An aspartate sits in a loop of ribonuclease VapC from Devosia, with a glutamate beside it and hydrophobic side chains nearby. This surface is the site for an antibody Fv. All structures and binding outcomes here are predicted by computer, and none is measured in an experiment.

Target sequence: MIGVDTNVLVRVFVDEAPEQTSAALHLLSGLSQDNPAFVGTIVLIELAWVLKRSYGFDDNAILAAVDSLLESANIEIEHADMVQAAVSTAHEHGSDLADSLIALSAVAAGASKVVTFDKNAAKRIAGMELLA

Starting Fv: VH: QVQLQQSDAELVKPGASVKISCKASGYTSNLYFMHWVKQKPEQGLEWIGYIAIVNGVTKYNEKFKGKATLTADKSSSTAYMQLNSLTSEDSAVYFCKMRLVAYWGQGTTLTVSS VL: DIVMTQSQKFMSTSLGNRVSVTCKASQNINNKLAWFQQKPGQSPKTLIYSASSRYSGVPDRFTGSGSGTDFTLTINNVQSEDLAEYFCQQYSSATLTFGGGTKLEIK

Predicted complex (target, then binder):
């Protein structure tokens, strides 16, 4: 099992640096059921942020990218069921993946709500409330 | 080696539809978006839209909504663009490409002749 | 959409000269700009990405510069094989947009 950092995944979705893209694709082609890649939740959040802020991906493209990782053979996603649920929530409301993960992880820990200063998150994400 | 192989040139009549294919070979992952671009000699390059190969999520340039329909078959790593209600304004070379730069298809010339 | 403008549609030069192709974005795109070379009847070929990074196999006589809204592709020591059209593309937003192109002719 090999851990995969954010910049490796960025090179797969954004072919900006061709030598690094080739190396990332080569890594992915060598994965197997006996030697999978691991992608942590922190890496997914950073990937979503980088794709949006640095490369102008819209929210639907970011969610499609995360769905692609979830559906990929021999890629193991940390807390995959929660990530799947967060993607579905973000699709339904057109919201940020990170906000959906924050809300779902808090609920999974037994929180009754998540408080935020972000008006849009409070409107769009079930379980989030504005702290005013 | 990654290659994007497009279907052959098309000669069609006005009002018809055409479906152009783009097969990715040597790309060992479905972790990509296929983009489509129109090129006319006097008008340069226009972005048509993208499709995410894995789940079919699309985005279109507003100019091409209703004209172009993007689909994909992830099992064969093939993206498709259907162009409807063809007019002479649709005569162009159409490229598939990855988001940025590394891989362009060879182009498919579409000629709409009355 | 981000409008990419290449104000010069045609440029003519002689072998060995230096030429500069300009590209202007309608808003800040940081360094998210690529330059392409396209020869007649061929697909575009990448020259520059991230405004100034040369793509693999591109001769070092091609240099990219600029950030924000103003970008330049400089071709030093122009060669006969540089007869082509040059486009910029931004990838700072979800909608990709291209400059109108600059055709380079070599006398």
């Amino acid at each position: 099992m090999i851990g995969v950092d954010t910049n490796v995944l960025v090179r797969v979705f954004v072919d900006e640096a061709p030598e690094q893209t080739s190396a990332a694709l080569h890594l992915l082609s060598g994965l197997s059921q006996d030697n999978p890649a691991f992608v942590g939740t922190i890496v997914l959040i950073e990937l979503a942020w980088v794709l949006k802020r640095s490369y102008g991906f819209d929210d639907n493209a970011i969610l499609a990218a995360v769905d692609s990782l979830l559906e990929s053979a021999n890629i193991e996603i940390e807390h995959a069921d929660m990530v799947q649920a967060a993607v579905s929530t973000a699709h339904e409301h057109g919201s940020d993946l990170a906000d959906s993960l924050i809300a779902l992880s808090a609920v999974a820990a037994g929180a009754s709500k998540v408080v935020t200063f972000d008006k849009n998150a409070a409107k769009r994400i079930a379980g989030m409330e504005l702290l005013a | 080696q990654v290659q994007l192989q497009q279907s052959d040139a098309e000669l069609v009549k006005p009002g018809a539809s055409v479906k152009i294919s783009c097969k990715a070979s040597g790309y060992t992952s479905n972790l990509y978006f296929m983009h489509w671009v129109k090129q006319k000699p006097e008008q340069g390059l226009e972005w048509i839209g993208y499709i995410a190969i894995v789940n079919g999520v699309t985005k279109y340039n507003e100019k091409f909504k209703g004209k172009a329909t993007l689909t994909a078959d992830k099992s064969s790593s093939t993206a498709y663009m259907q162009l409807n209600s063809l007019t002479s304004e649709d005569s162009a070379v159409y490229f598939c490409k990855m988001r940025l730069v590394a891989y362009w298809g060879q182009g498919t010339t579409l000629t709409v002749s009355s | 959409d981000i409008v990419m403008t290449q104000s010069q549609k045609f440029m003519s030069t002689s072998l060995g000269n230096r030429v500069s192709v300009t590209c202007k974005a309608s808003q800040n795109i940081n360094n998210k700009l690529a330059w392409f070379q396209q020869k007649p009847g061929q697909s575009p070929k990448t020259l520059i990405y991230s405004a100034s990074s040369r793509y693999s196999g591109v001769p070092d006589r091609f240099t990219g510069s600029g950030s924000g809204t103003d970008f330049t592709l400089t071709i030093n020591n122009v060669q006969s094989e540089d007869l082509a059209e040059y486009f910029c593309q931004q990838y700072s937003s979800a909608t990709l947009t291209f400059g109108g192109g600059t055709k380079l002719e070599i006398k």

Numbering is sequential along each chain. Antibody residues carry VH or VL, and unmarked residues belong to the target. Each design is made from, and compared with, the parent sequence, meaning the best one so far.

The first design, VH L100R + A102R, is predicted to be very harmful. In CDR-H3, VH Leu100 lies against Asp15 and Glu16, and its backbone hydrogen bonds to Asp15. VH Arg100 turns instead to Phe57 and the Tyr55 backbone, which VH Arg99 gives up, while VH Arg102 keeps the backbone bond to Asp15. Positive charge might seem to suit an acidic loop, but here it appears to rearrange CDR-H3.

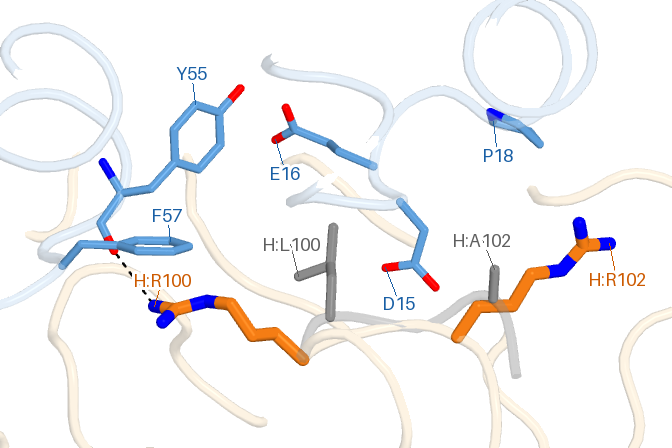
VH L100R + A102R near Asp15, Glu16, Tyr55 and Phe57, with old side chains gray, new ones orange and target residues blue. These views use one predicted model apiece and draw its polar contacts as dashes; only those that persist from model to model count as bonds in the text.

VH L31Q + VL A94R is also predicted to be very harmful. In CDR-H1, VH Leu31 nestles among Val12, Phe13, Ser68 and Leu69, while VL Ala94 in CDR-L3 pairs its backbone with that of Gly56. The variant has no reliable placement. A polar amide may suit the greasy patch poorly, but either replacement could be responsible.

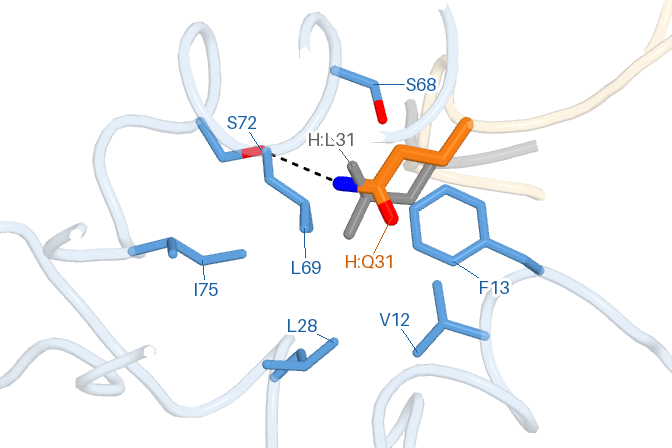
VH L31Q beside Val12, Phe13, Ser68 and Leu69.

The prediction for VH S29D + L31A is that it is harmless. VH Ser29 only grazes Leu28, and neither new residue keeps a steady contact. The leucine's packing disappears without an evident penalty, which the contacts do not explain. With nothing gained, the parent sequence stays.

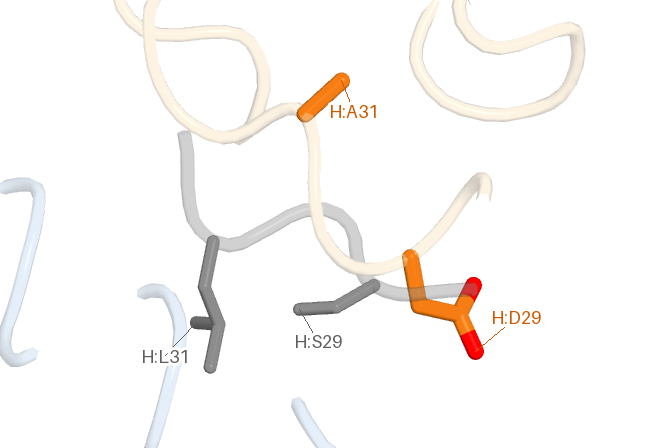
VH S29D + L31A, with the earlier binder laid onto the new pose.

VH A102P is predicted to do great harm. VH Ala102 hydrogen bonds to Asp15 through its backbone, and with proline the complex cannot be modelled with confidence. Proline lacks an amide hydrogen and restricts the backbone, so it probably breaks this bond or distorts the loop.

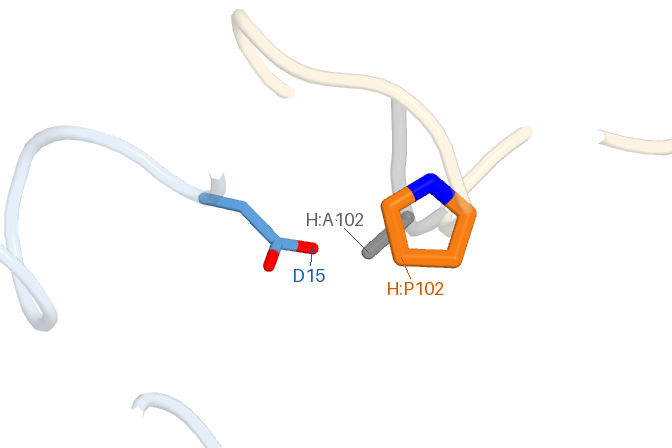
VH A102P next to Asp15.

For VH A102R + Y103F, the predicted effect is harmful. The backbone bond from VH position 102 to Asp15 disappears, as does the light touch of VH Tyr103 on the same residue. A new salt bridge from VH Lys59 to Asp58 apparently fails to compensate.

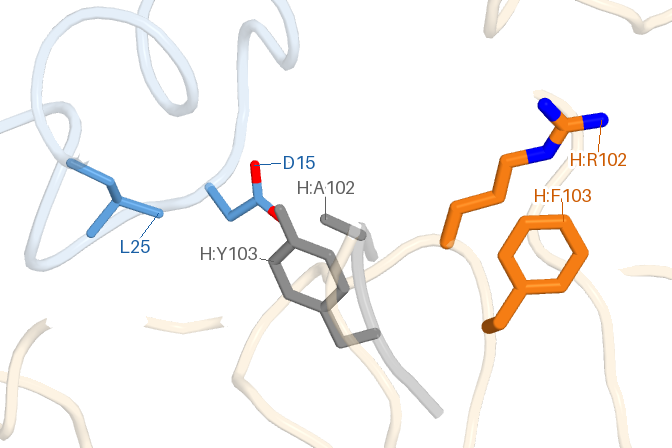
VH A102R + Y103F with Asp15 and Leu25.

The single replacement VH F33H is predicted to be severely harmful. VH Phe33 rests on Phe57, Ala61 and Ala64, and the histidine variant finds no dependable pose. A smaller, more polar ring is probably a poor match for this nonpolar surface.

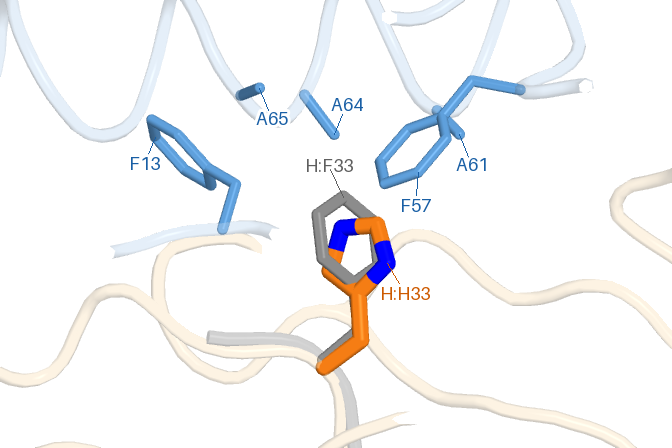
VH F33H laid onto the earlier pose, near Phe57, Ala61 and Ala64.

VL Y91M is likewise very harmful in the prediction. VL Tyr91 in CDR-L3 hydrogen bonds to Glu16 and lies against both Glu16 and Tyr55. Methionine has neither hydroxyl nor ring and merely brushes Tyr55, which likely accounts for the loss.

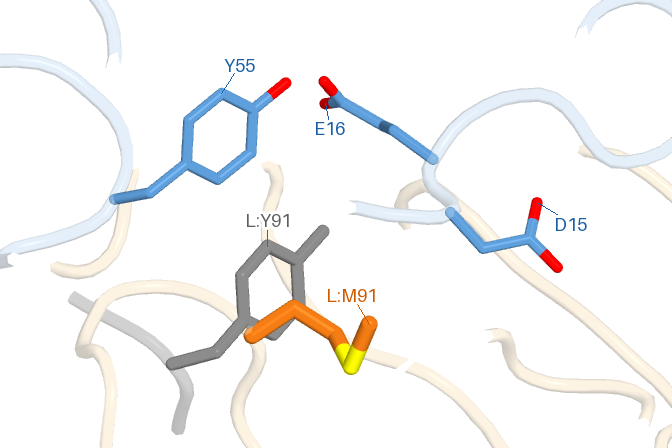
VL Y91M among Asp15, Glu16 and Tyr55.

Great harm is predicted for VH V101Y + VL Y49T. VH Val101 offers its backbone to Asp15, and the framework residue VL Tyr49 covers Glu16, Ala17 and Pro18. The variant's placement is uncertain. Crowding at the first position and lost packing at the second are both plausible.

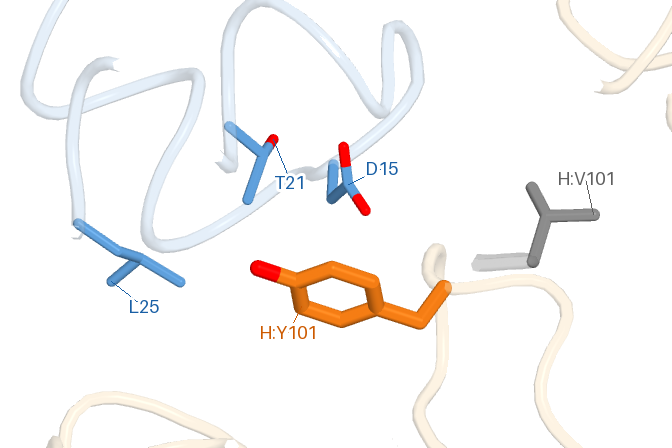
VH V101Y with Asp15, Thr21 and Leu25.

VH R99N + VH A102N + VL K32Q is predicted to be helpful. Where VH Arg99 reaches to Tyr55 and Phe57, VH Asn99 bonds to the Val12 backbone and lies against Asp15. VH Asn102 keeps the backbone bond to Asp15 and adds packing and a side-chain bond to that residue's backbone. In CDR-L1, VL Gln32 trades the lysine's salt bridge with Glu16 for a bond to the Ser54 backbone. Elsewhere, VH Lys59 pairs with Asp58, and VL Ala94 shifts toward Tyr55 and Phe57. Short amides may fit well around Asp15, though no single replacement can be credited. All three enter the parent sequence.

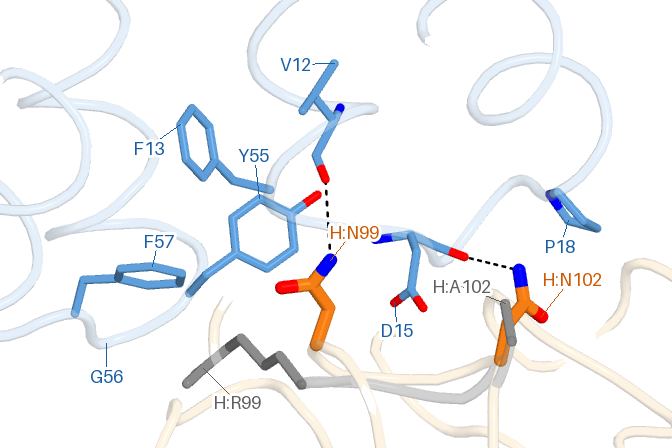
VH R99N + A102N near Val12, Asp15, Tyr55 and Phe57.

VH F33G + VL Y55H + VL S92K is predicted to be very harmful. It removes the ring that meets Phe13, Phe57 and Ala61, alters the CDR-L2 tyrosine resting on Pro18, and puts a long, charged side chain where the CDR-L3 backbone meets Gly56. No reliable pose results. Loss of VH Phe33 is a reasonable suspect, given the histidine result, but is not isolated here.

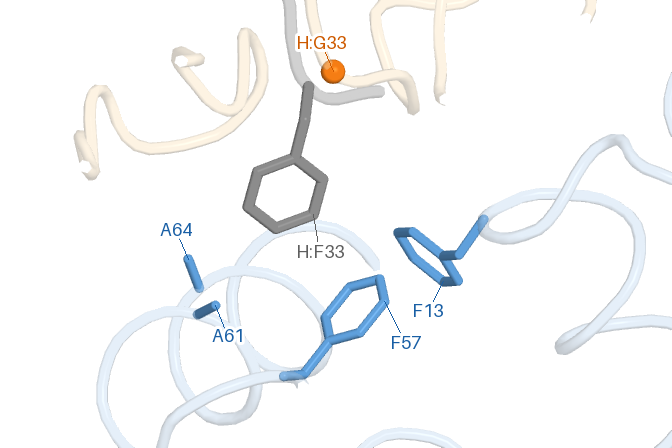
VH F33G laid onto the earlier pose, beside Phe13, Phe57, Ala61 and Ala64.

With VL Y91R, the predicted harm is again large. Arginine could in principle pair with Glu16, yet it only skims Asp15, Glu16 and Tyr55, and VH Asn99 loses its contacts with Val12 and Asp15. As with methionine, a flexible chain seems unable to stand in for a ring that positions a hydroxyl.

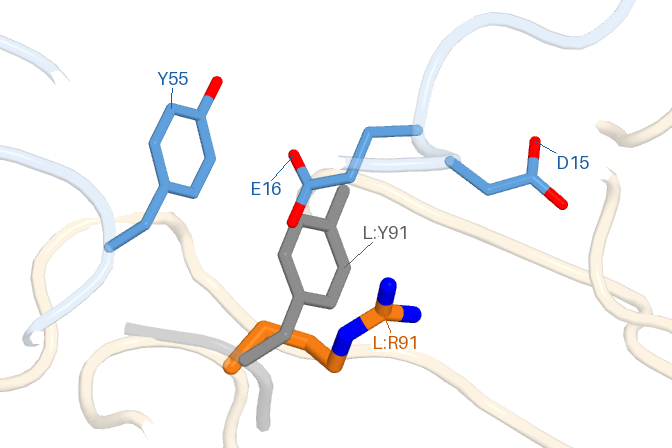
VL Y91R among Asp15, Glu16 and Tyr55.

VH L100I is predicted to be harmless. Both isomers touch Val14 and keep the backbone bond to Asp15. Isoleucine also reaches Phe57, but VH Asn55 loses its packing against Ala64, as does VH Asn99 against Asp15. The changes seem to cancel, and leucine stays.

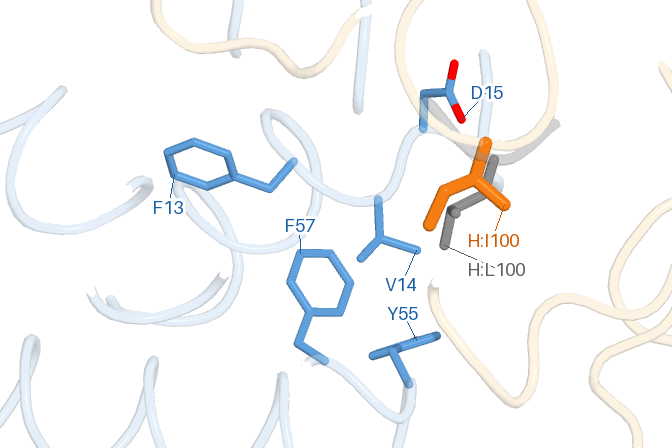
VH L100I with Val14, Asp15 and Phe57.

The design VH L100F + VH Y103S + VL Y49H is predicted to be strongly harmful. VH Leu100 sits against Val14, VH Tyr103 has only glancing contacts, and VL Tyr49 covers Glu16 through Pro18. The variant cannot be placed with confidence. Phenylalanine may be too bulky, or histidine may cover the loop less well.

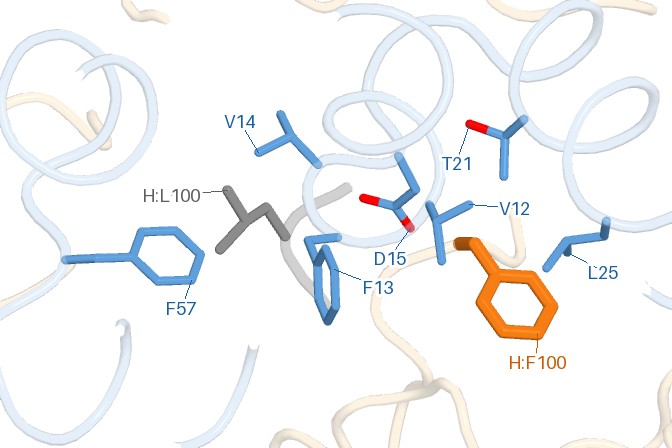
VH L100F laid onto the earlier pose, near Val14, Asp15 and Phe57.

A helpful effect is predicted for VL A94M. Both side chains touch Phe57, but the longer, flexible methionine can probably fit the ring more closely. The gain comes despite the loss of a backbone bond to Tyr55 and of the salt bridge between VH Lys59 and Asp58. Methionine joins the parent sequence.

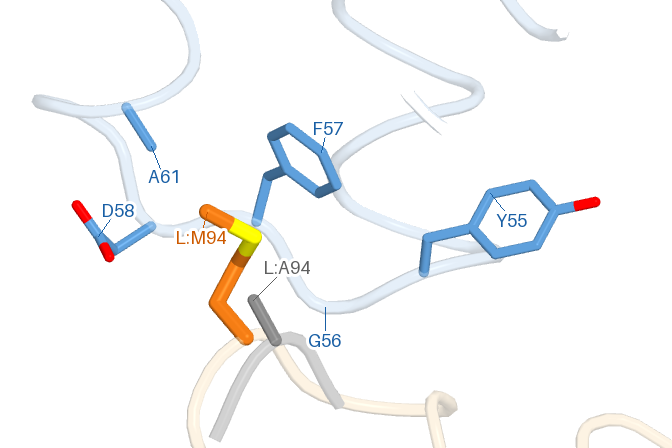
VL A94M beside Tyr55, Gly56, Phe57 and Ala61.

VH L31M + VL Q32K is predicted to be helpful. VH Met31 occupies the leucine's patch of Val12, Phe13, Ser68 and Leu69, while the restored VL Lys32 regains its salt bridge with Glu16. Nearby, VH Tyr27 gains a hydrogen bond and packing with Val12, and VH Thr28 meets Leu28, although VH Asn102 loses its packing against Asp15. The charge pair, a resettled CDR-H1 or both may explain the gain. Both replacements are carried forward.

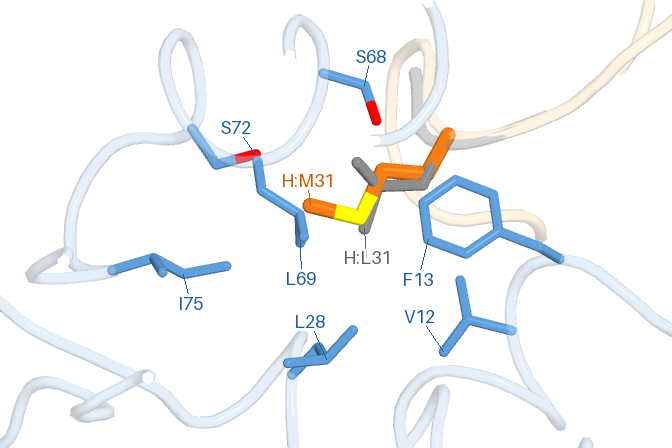
VH L31M among Val12, Phe13, Ser68 and Leu69.

VH N30S comes out as harmless in the prediction. VH Asn30 only brushes Ser68 and Glu71, and serine only Ser68, so this peripheral position probably contributes little. The parent sequence is unchanged.

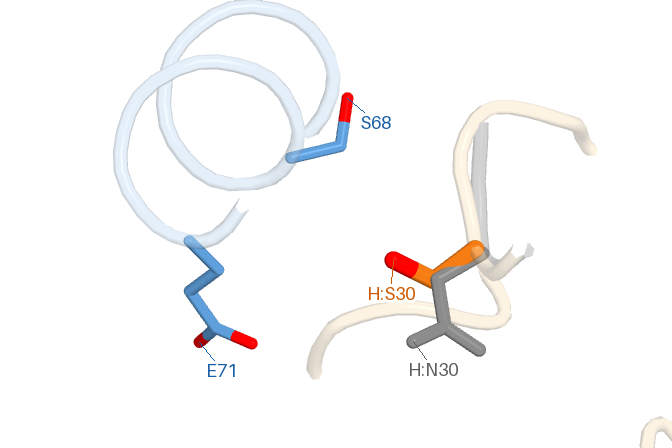
VH N30S near Ser68 and Glu71.

The best design overall carries VH L31M + VH R99N + VH A102N + VL A94M. It is predicted to bind far better than the starting Fv, and its interface is modelled with confidence.

Final Fv: VH: QVQLQQSDAELVKPGASVKISCKASGYTSNMYFMHWVKQKPEQGLEWIGYIAIVNGVTKYNEKFKGKATLTADKSSSTAYMQLNSLTSEDSAVYFCKMNLVNYWGQGTTLTVSS VL: DIVMTQSQKFMSTSLGNRVSVTCKASQNINNKLAWFQQKPGQSPKTLIYSASSRYSGVPDRFTGSGSGTDFTLTINNVQSEDLAEYFCQQYSSMTLTFGGGTKLEIK

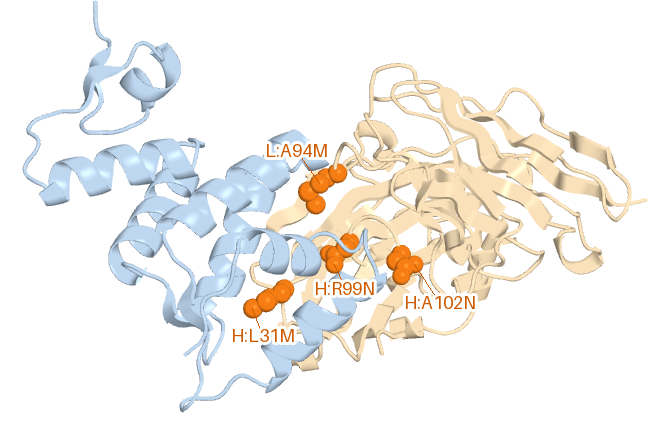
The final complex, with the target pale blue, the Fv pale orange and side chains that differ from the start as orange spheres.

Against this target, the predictions favor a binder that surrounds the acidic loop with hydrogen bonds. Asp15 takes the backbone of VH positions 100 to 102, with leucine or isoleucine at VH 100 and, in the best design, asparagines at VH 99 and 102. Glu16 takes the hydroxyls of VL Tyr91 and VL Ser50 and the charge of VL Lys32, with VL Tyr49 lying alongside. Around Phe57 and Ala61, nonpolar side chains are favored, namely VH Phe33 and VL Met94. Methionine at VH 31 suits the Val12 and Phe13 patch, although alanine is tolerated in one combination.

The predictions disfavor proline at VH 102, a polar ring at VH 33, and flexible chains in place of VL Tyr91. Designs that add arginine to CDR-H3 also fare poorly, which suggests that opposite charge is no substitute for a close fit to this loop.